The target was a post-transcriptional regulator from Bacillales, possibly a single domain of it, with the sequence: MPEHELMQCIEELCNSKAREFRMYGYENVTGEQVWACVSENYRRGWPRLNRLVNDIISLKANRFMNWLMLSVYKDDDDKNEKK

The starting design was a 94-residue minibinder: DKIKQIFIKFQFNMEKLLETGDFDPGTKYIELFEIYNEFEKDISEELERAKSEDEKKRLLIKAEKFKIVFKIILKTFEKKLKKEKKKKKKKKKK

Predicted structure:
């Protein structure tokens, strides 16, 4: 798990990525959403820092938007569908 | 295209510096600043070539992302130097 100071920098990176997506026309994208998307698989174990940074930098807008749409449906439709 | 290559080059070099656990401060520190200085020069040149405000804005936002990556690498490097200094101090006490 990255240290607190490094996690603050990672948060800044996610905010910058969200701003990049907003410039491309994807309104209402937040750094929290970027982080949630990138970190979804980290519950199994934290990657090395280089992998973590690369996952954020290389995140494609279409992959993020697909993830976001699925996340909305999960919240609206109960969680029983994916066991 | 030249802008894409600038960011790919910088990303590749920064990822390599982040990858290692063992880090020779003298050589890798110089290499880090050389990579960053070249990146800043390349971005400045592309900003001069940019023909529209939208193009400049997109370039600056993208460059901001990679400047944050540079900051992460510097903080990681500083922490490794502090840990090495603490290890050397413990050896001298004993």
């Amino acid at each position: 798990m990255p240290e607190h100071e490094l996690m603050q920098c990672i948060e800044e990176l996610c905010n910058s990525k969200a701003r990049e997506f907003r410039m491309y026309g994807y309104e209402n994208v937040t750094g929290e959403q970027v982080w949630a998307c990138v970190s979804e698989n980290y519950r199994r174990g934290w990657p090395r820092l280089n992998r973590l940074v690369n996952d954020i930098i290389s995140l494609k807008a279409n992959r993020f938007m697909n993830w976001l749409m699925l996340s909305v449906y999960k919240d609206d439709d109960d969680k029983n569908e994916k066991k | 295209d030249k802008i894409k290559q600038i960011f790919i080059k910088f990303q590749f070099n920064m990822e390599k510096l982040l990858e290692t656990g063992d880090f020779d401060p003298g050589t890798k520190y110089i290499e880090l600043f050389e990579i960053y200085n070249e990146f800043e020069k390349d971005i400045s040149e592309e900003l001069e070539r940019a023909k529209s405000e939208d193009e400049k804005k997109r370039l600056l936002i993208k460059a901001e992302k990679f400047k944050i990556v540079f900051k992460i690498i510097l903080k990681t490097f500083e922490k490794k130097l502090k840990k090495e200094k603490k290890k050397k101090k413990k050896k001298k006490k004993k």

The site was a largely helical surface on which target C9, L13, L49, V53 and I57 formed a nonpolar patch with mostly polar borders. Helix 3 of the binder laid F66, I68, V69 and I72 against this patch, while its E64, K65, K71, K75 and K79 formed salt bridges with target R19, E20, E12, E5 and E3, respectively. Binder helix 1 met target N50, V53 and N54.

All structures and binding outcomes here were predicted by computation, not measured. Each variant was made from, and compared with, the best design so far, termed the template.

The I72W substitution enlarged a binder residue that rested against target C9, L49 and V53. Predicted affinity diminished relative to the template, and the starting design was kept. No reliable bound arrangement emerged. Tryptophan is hydrophobic too, but its rigid double ring may have been too large for the space isoleucine occupied.

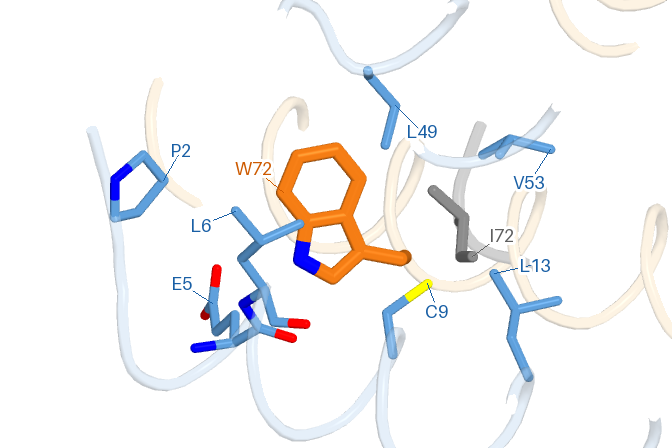
Binder I72W near target C9, L49 and V53, with the old side chain in gray, the new one in orange and target residues in blue. In every panel, a dashed line is a polar contact in that particular model; the text counts only contacts that most of the models share.

I68Q introduced an amide where the binder's isoleucine had lain against target E12 and L13. Calculations indicated that it disfavored complex formation. The variant could not be placed with confidence, perhaps because a polar side chain was a poor partner for target L13.

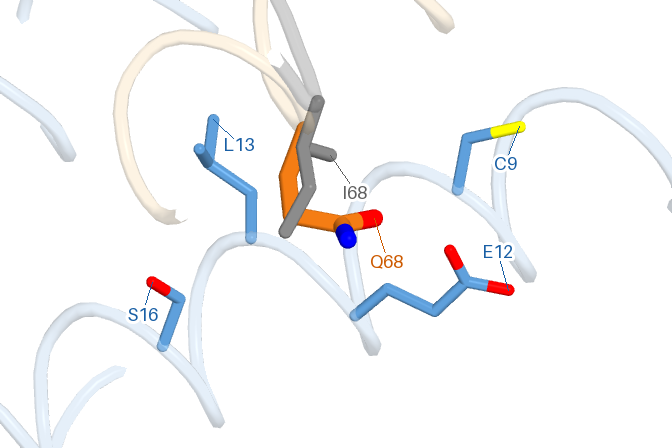
Binder I68Q, overlaid on the template's pose, with target E12 and L13.

In E64D/F66Y/V69R, the original binder E64 had touched target S16 and paired with R19, binder F66 had met target I57, and binder V69 had sat among target L13, V53 and I57. In a word, the prediction was worse. The docking was uncertain. Burying arginine's charge in the nonpolar patch was a plausible cause, although its effect could not be separated from the other two.

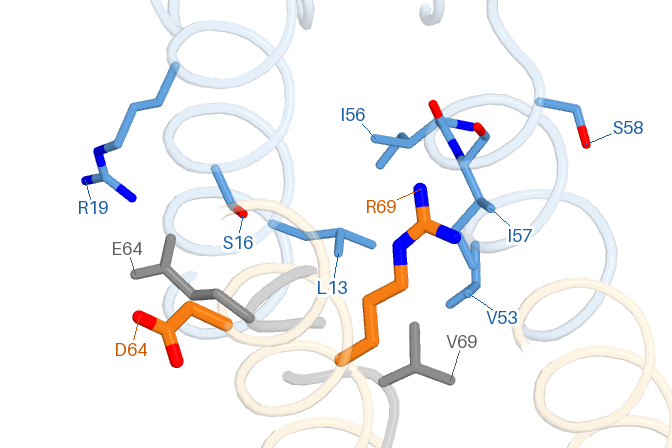
Binder V69R and E64D, overlaid on the template's pose, with target L13, S16, R19, V53 and I57.

I68V trimmed one carbon from the binder side chain adjoining target E12 and L13. According to the model, it likely disfavored complex formation. No dependable pose was found. Since valine is still nonpolar, the result suggested that size mattered here as well as polarity.

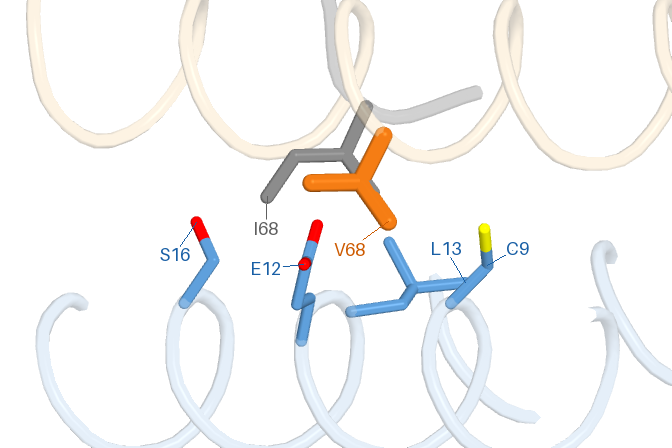
Binder I68V with target C9, E12, L13 and S16.

K71M neutralized a binder lysine that had leaned on target C9 and formed a salt bridge with target E12. Computed affinity fell below that of the template. New contacts could not be assigned, but methionine resembles lysine in its long, unbranched shape, which pointed to the missing charge.

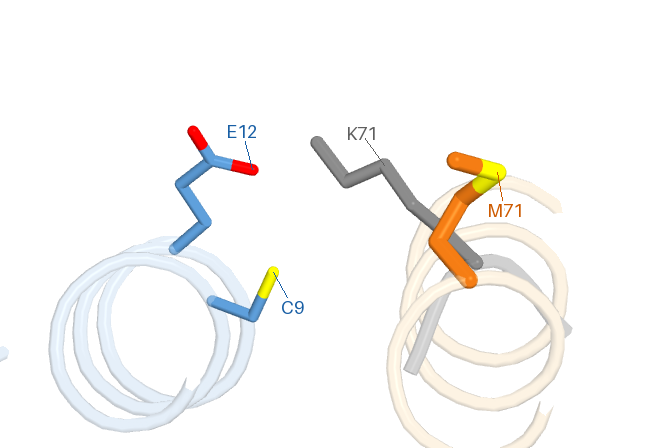
Binder K71M with target C9 and E12.

K71E reversed the charge of the same binder residue, beside target C9 and E12. The calculations showed complex formation to be less favorable. The binding mode was unresolved; glutamate would be expected to repel target E12, so both substitutions were consistent with a need for positive charge.

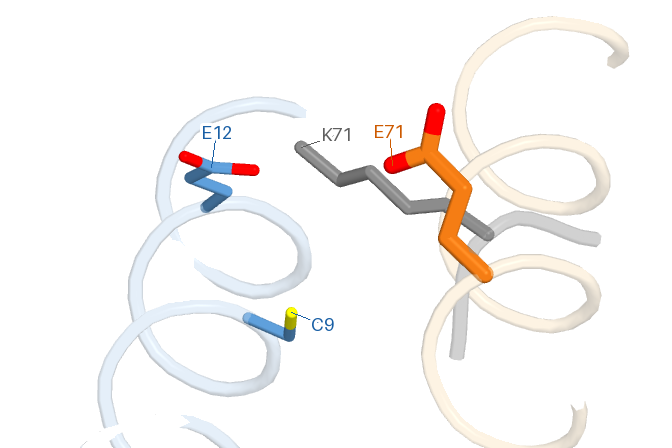
Binder K71E with target C9 and E12.

E19Y placed an aromatic ring on binder helix 1, where glutamate had only grazed target N50. Put briefly, predicted binding was worse. The model settled on no clear pose, and so marginal an original contact did not explain the loss.

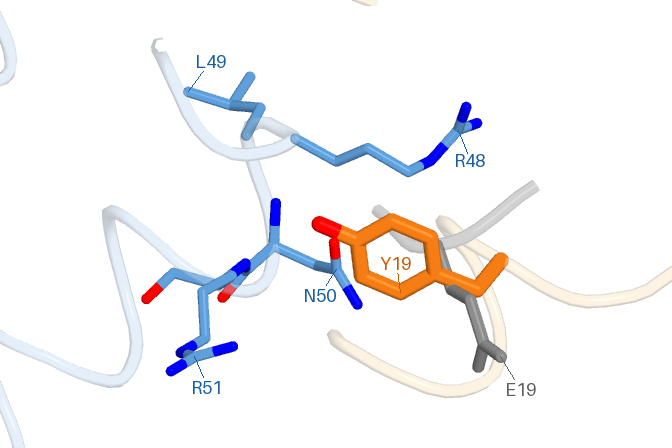
Binder E19Y, overlaid on the template's pose, with target R48, L49, N50 and R51.

I61N/I72W/K79W spanned binder helix 3, where I61 had covered target R19, E20 and M23, I72 had met target C9, L49 and V53, and K79 had paired with target E3. The combination was predicted to disfavor complex formation. It gave no trustworthy pose. I72W had already been unfavorable alone and may have sufficed, leaving the other substitutions unjudged.

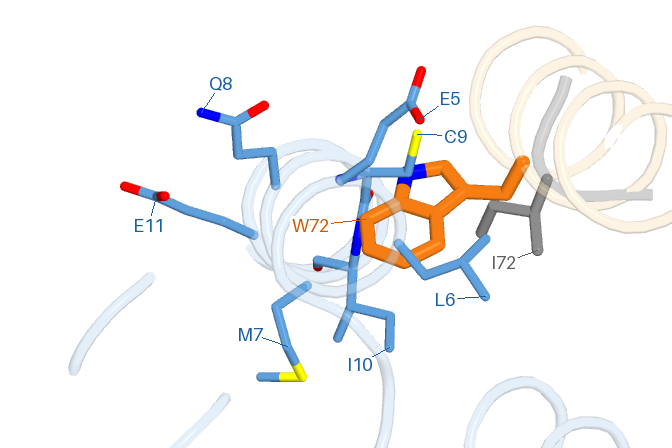
Binder I72W in the triple variant, overlaid on the template's pose, with target L6, C9 and I10.

T20W/I61V/T76W altered a binder loop residue without a stable target contact (T20), the isoleucine over target R19, E20 and M23 (I61), and a threonine that brushed target L6 and L49 (T76). Modeled affinity declined against the template, still the starting design. The variant's placement was uncertain. Crowding at binder position 76 or reduced coverage at 61 could have contributed.

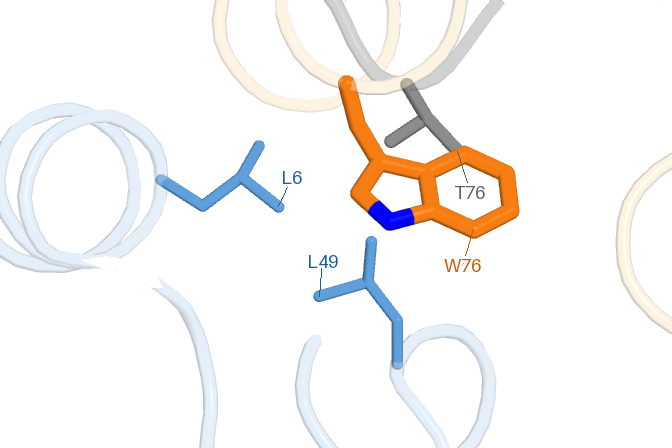
Binder T76W, overlaid on the template's pose, with target L6 and L49.

K79I exchanged the binder lysine that had formed a salt bridge with E3, in a target loop, for a branched hydrocarbon. Calculations indicated that it strongly favored complex formation, and this variant became the template. Binder I79 nestled against target E3 and L6, and binder K83 took over the salt bridge to E3, although binder K75 lost its contact with target C9. The gain probably came from adding nonpolar packing while a neighbor one helical turn away preserved the charge pair.

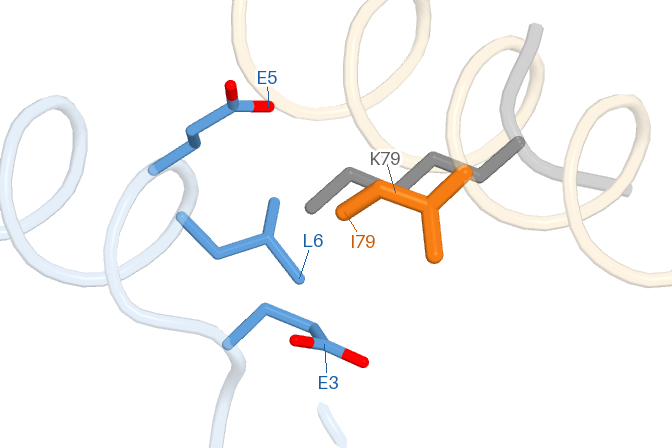
Binder K79I with target E3, E5 and L6.

K65Y replaced a binder lysine that had a backbone hydrogen bond with target S16 and a salt bridge to target E20, but lay near the like charge of target K17. The predicted result, in short, was worse. The tyrosine contacted target L13, S16, K17 and I57 and hydrogen-bonded to E20, while binder F66 left target I57 and binder V69 and I72 left target V53. The ring's contacts apparently did not repay the loss of the salt bridge and nearby packing.

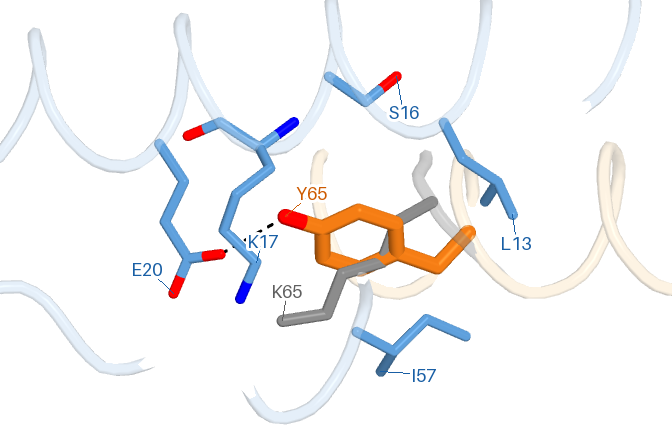
Binder K65Y with target L13, S16, K17, E20 and I57.

E15R/F66M/K82R changed binder residues that had, respectively, hydrogen-bonded to target N54, rested on target I57 and skimmed target E5. By prediction, it likely disfavored complex formation to a large degree. Binder M66 kept the contact with I57 and binder R82 gained a salt bridge to E5, but binder R15 found no steady partner, and binder Q11 also lost its hydrogen bond to target N54. Loosening of helix 1 may have outweighed the new charge pair.

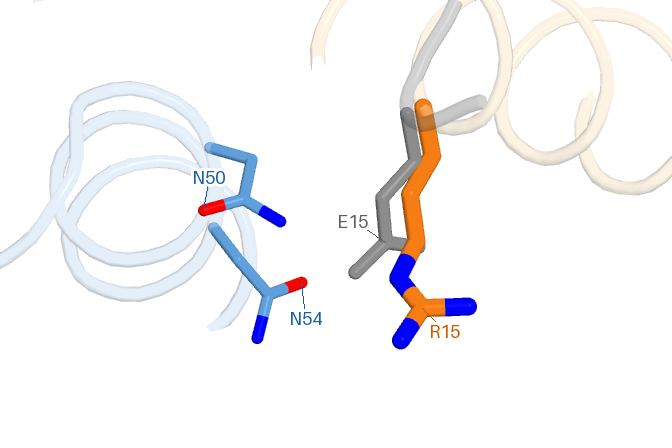
Binder E15R with target N50 and N54.

In L18F/K65E/K71R, binder L18 had lain against target L49 and N50, binder K65 had engaged target S16 and E20, and binder K71 had paired with target E12. Predicted affinity was lower than the template's. Binder R71 retained its salt bridge, whereas F18 scarcely reached target N50. Binder E65 paired with target K17 but sat near target E20, trading one repulsion for another. Either this trade or the poorer helix 1 packing could have been responsible.

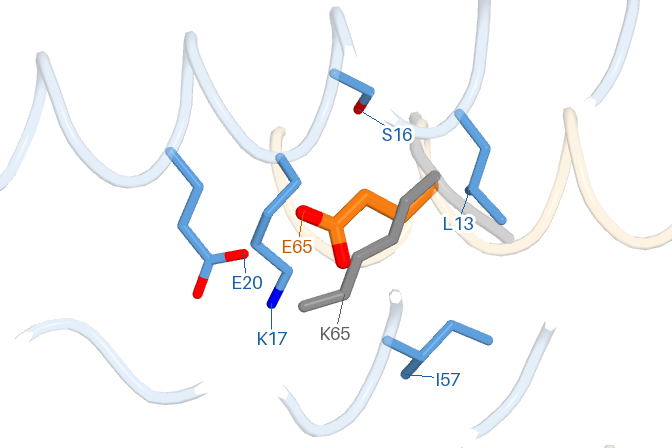
Binder K65E with target S16, K17 and E20.

L18V/I61L/I79L exchanged aliphatic side chains at binder positions that had touched, in turn, target L49 and N50, E20 and M23, and E3 and L6. The calculations indicated that it greatly disfavored complex formation. No credible bound geometry remained. All three positions stayed hydrophobic, so length or branching seemed to matter at one or more of them.

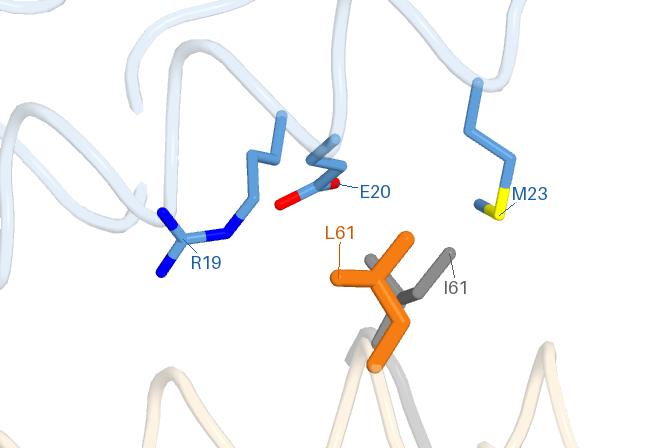
Binder I61L with target R19, E20 and M23.

Q11F/E19D/T27Q involved binder Q11, which had hydrogen-bonded to target N54, binder E19, which had just reached target N50, and binder T27, which had no persistent target contact. In a word, the prediction was better, and all three substitutions joined K79I in the template. Binder F11 spread over target V53, N54 and I57, and binder D19 formed a salt bridge with target R48 while resting on N50. Binder Q27, on helix 2, remained unengaged. Firmer anchoring of helix 1 was a reasonable explanation, though no substitution was tested alone.

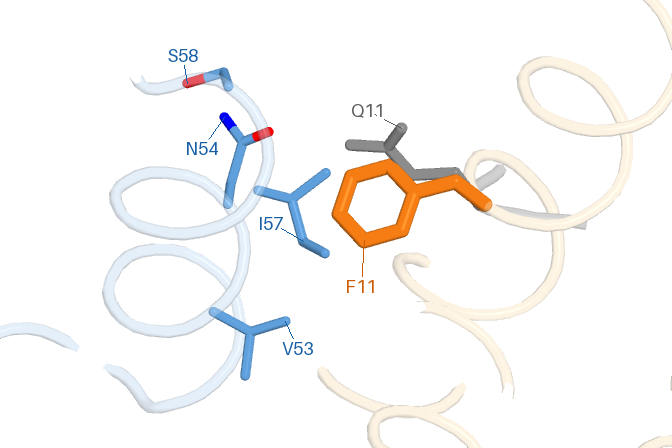
Binder Q11F with target V53, N54 and I57.

F39Y/K65Y/K82Y put tyrosines at three binder positions: F39 had no regular target partner, K65 had engaged target S16, E20 and I57, and K82 had lightly touched target E5. The set was predicted to disfavor complex formation strongly. Binder Y65 again made broad contacts and hydrogen-bonded to target E20, while the other tyrosines made no lasting contact. Binder F11 lost target N54 and I57, and binder L18 lost target L49, suggesting that a disturbed helix 1 added to the cost of the missing salt bridge.

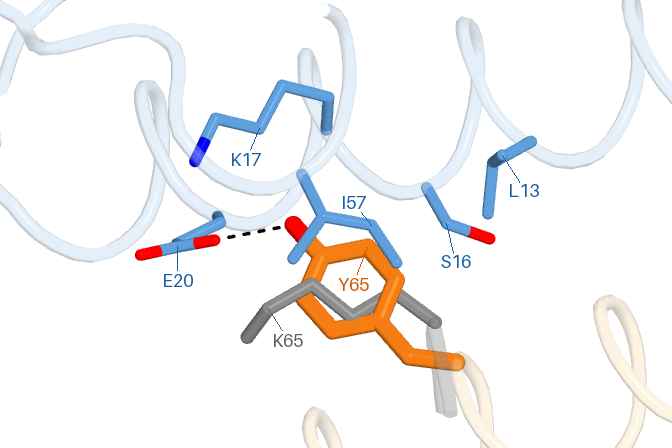
Binder K65Y in the triple variant, with target L13, S16, K17, E20 and I57.

K65Y was then made alone on the same template, replacing the binder lysine beside target S16, E20 and I57. Computed affinity diminished. The ring touched target S16, K17, E20 and I57, with a hydrogen bond to E20. Some contacts appeared elsewhere, but binder L18 lost target V53, and binder R58 and K62 lost target M23. Every replacement of binder K65 had removed the salt bridge to target E20, making that a plausible common cause.

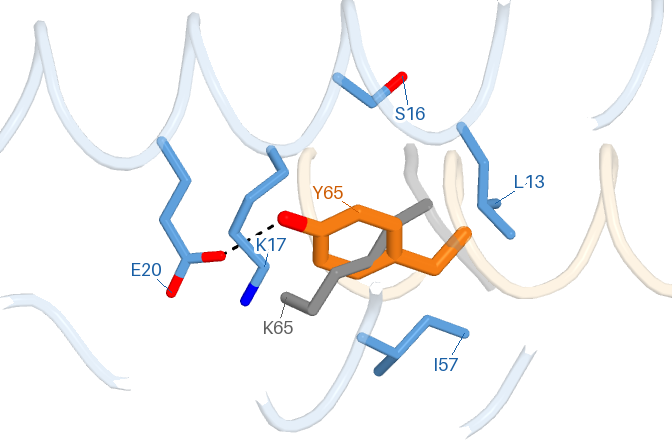
Binder K65Y with target S16, K17, E20 and I57.

I68V was revisited on this template, where the binder's isoleucine still adjoined target E12 and L13. Calculations indicated that it disfavored complex formation. Valine kept both partners, but packing was lost between binder E64 and target S16 and between binder T76 and target L6. The shorter side chain may have changed how helix 3 was seated.

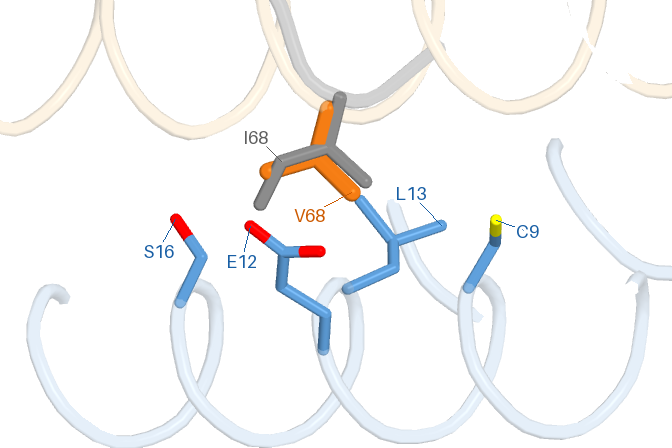
Binder I68V with target C9, E12, L13 and S16.

The best design overall carried Q11F/E19D/T27Q/K79I, had a confidently modeled interface and was predicted to bind far better than the start: DKIKQIFIKFFFNMEKLLDTGDFDPGQKYIELFEIYNEFEKDISEELERAKSEDEKKRLLIKAEKFKIVFKIILKTFEIKLKKEKKKKKKKKKK

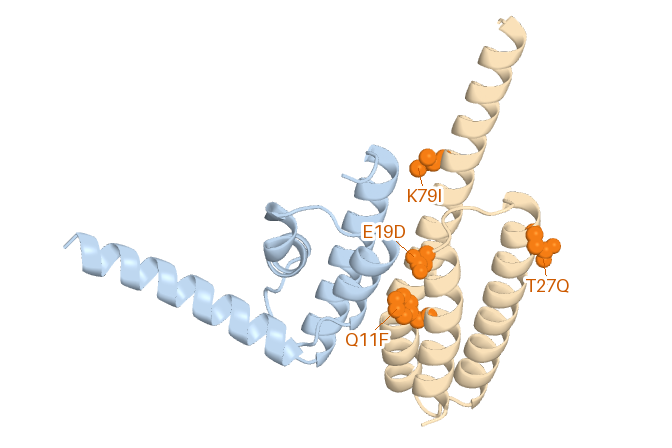
The whole final complex, with the target in pale blue, the binder in pale orange and side chains that differ from the start as orange spheres.

The predictions favored a binder whose helix 3 presented closely fitting nonpolar side chains: I68 against target L13, V69 and I72 over the patch around target V53, and I79 against target L6, with I61 covering target M23. Alongside these, they favored positive charge at binder positions 65 and 71, facing target E20 and E12, while binder K83 paired with target E3. On helix 1, the preferred combination was an aromatic residue at 11 over target V53 and I57, glutamate at 15 near target N54, leucine at 18 against target L49 and aspartate at 19 beside target R48, although support for these came from grouped substitutions.

Predicted binding suffered with tryptophan at binder position 72, a smaller or polar residue at 68, tyrosine at 65, and a neutral or acidic residue at 71. Combinations that put arginine at 69 or reshaped the aliphatic residues at 18, 61 and 79 were also disfavored, so the models supported matching the shape of the nonpolar surface while keeping the charges along its edge paired.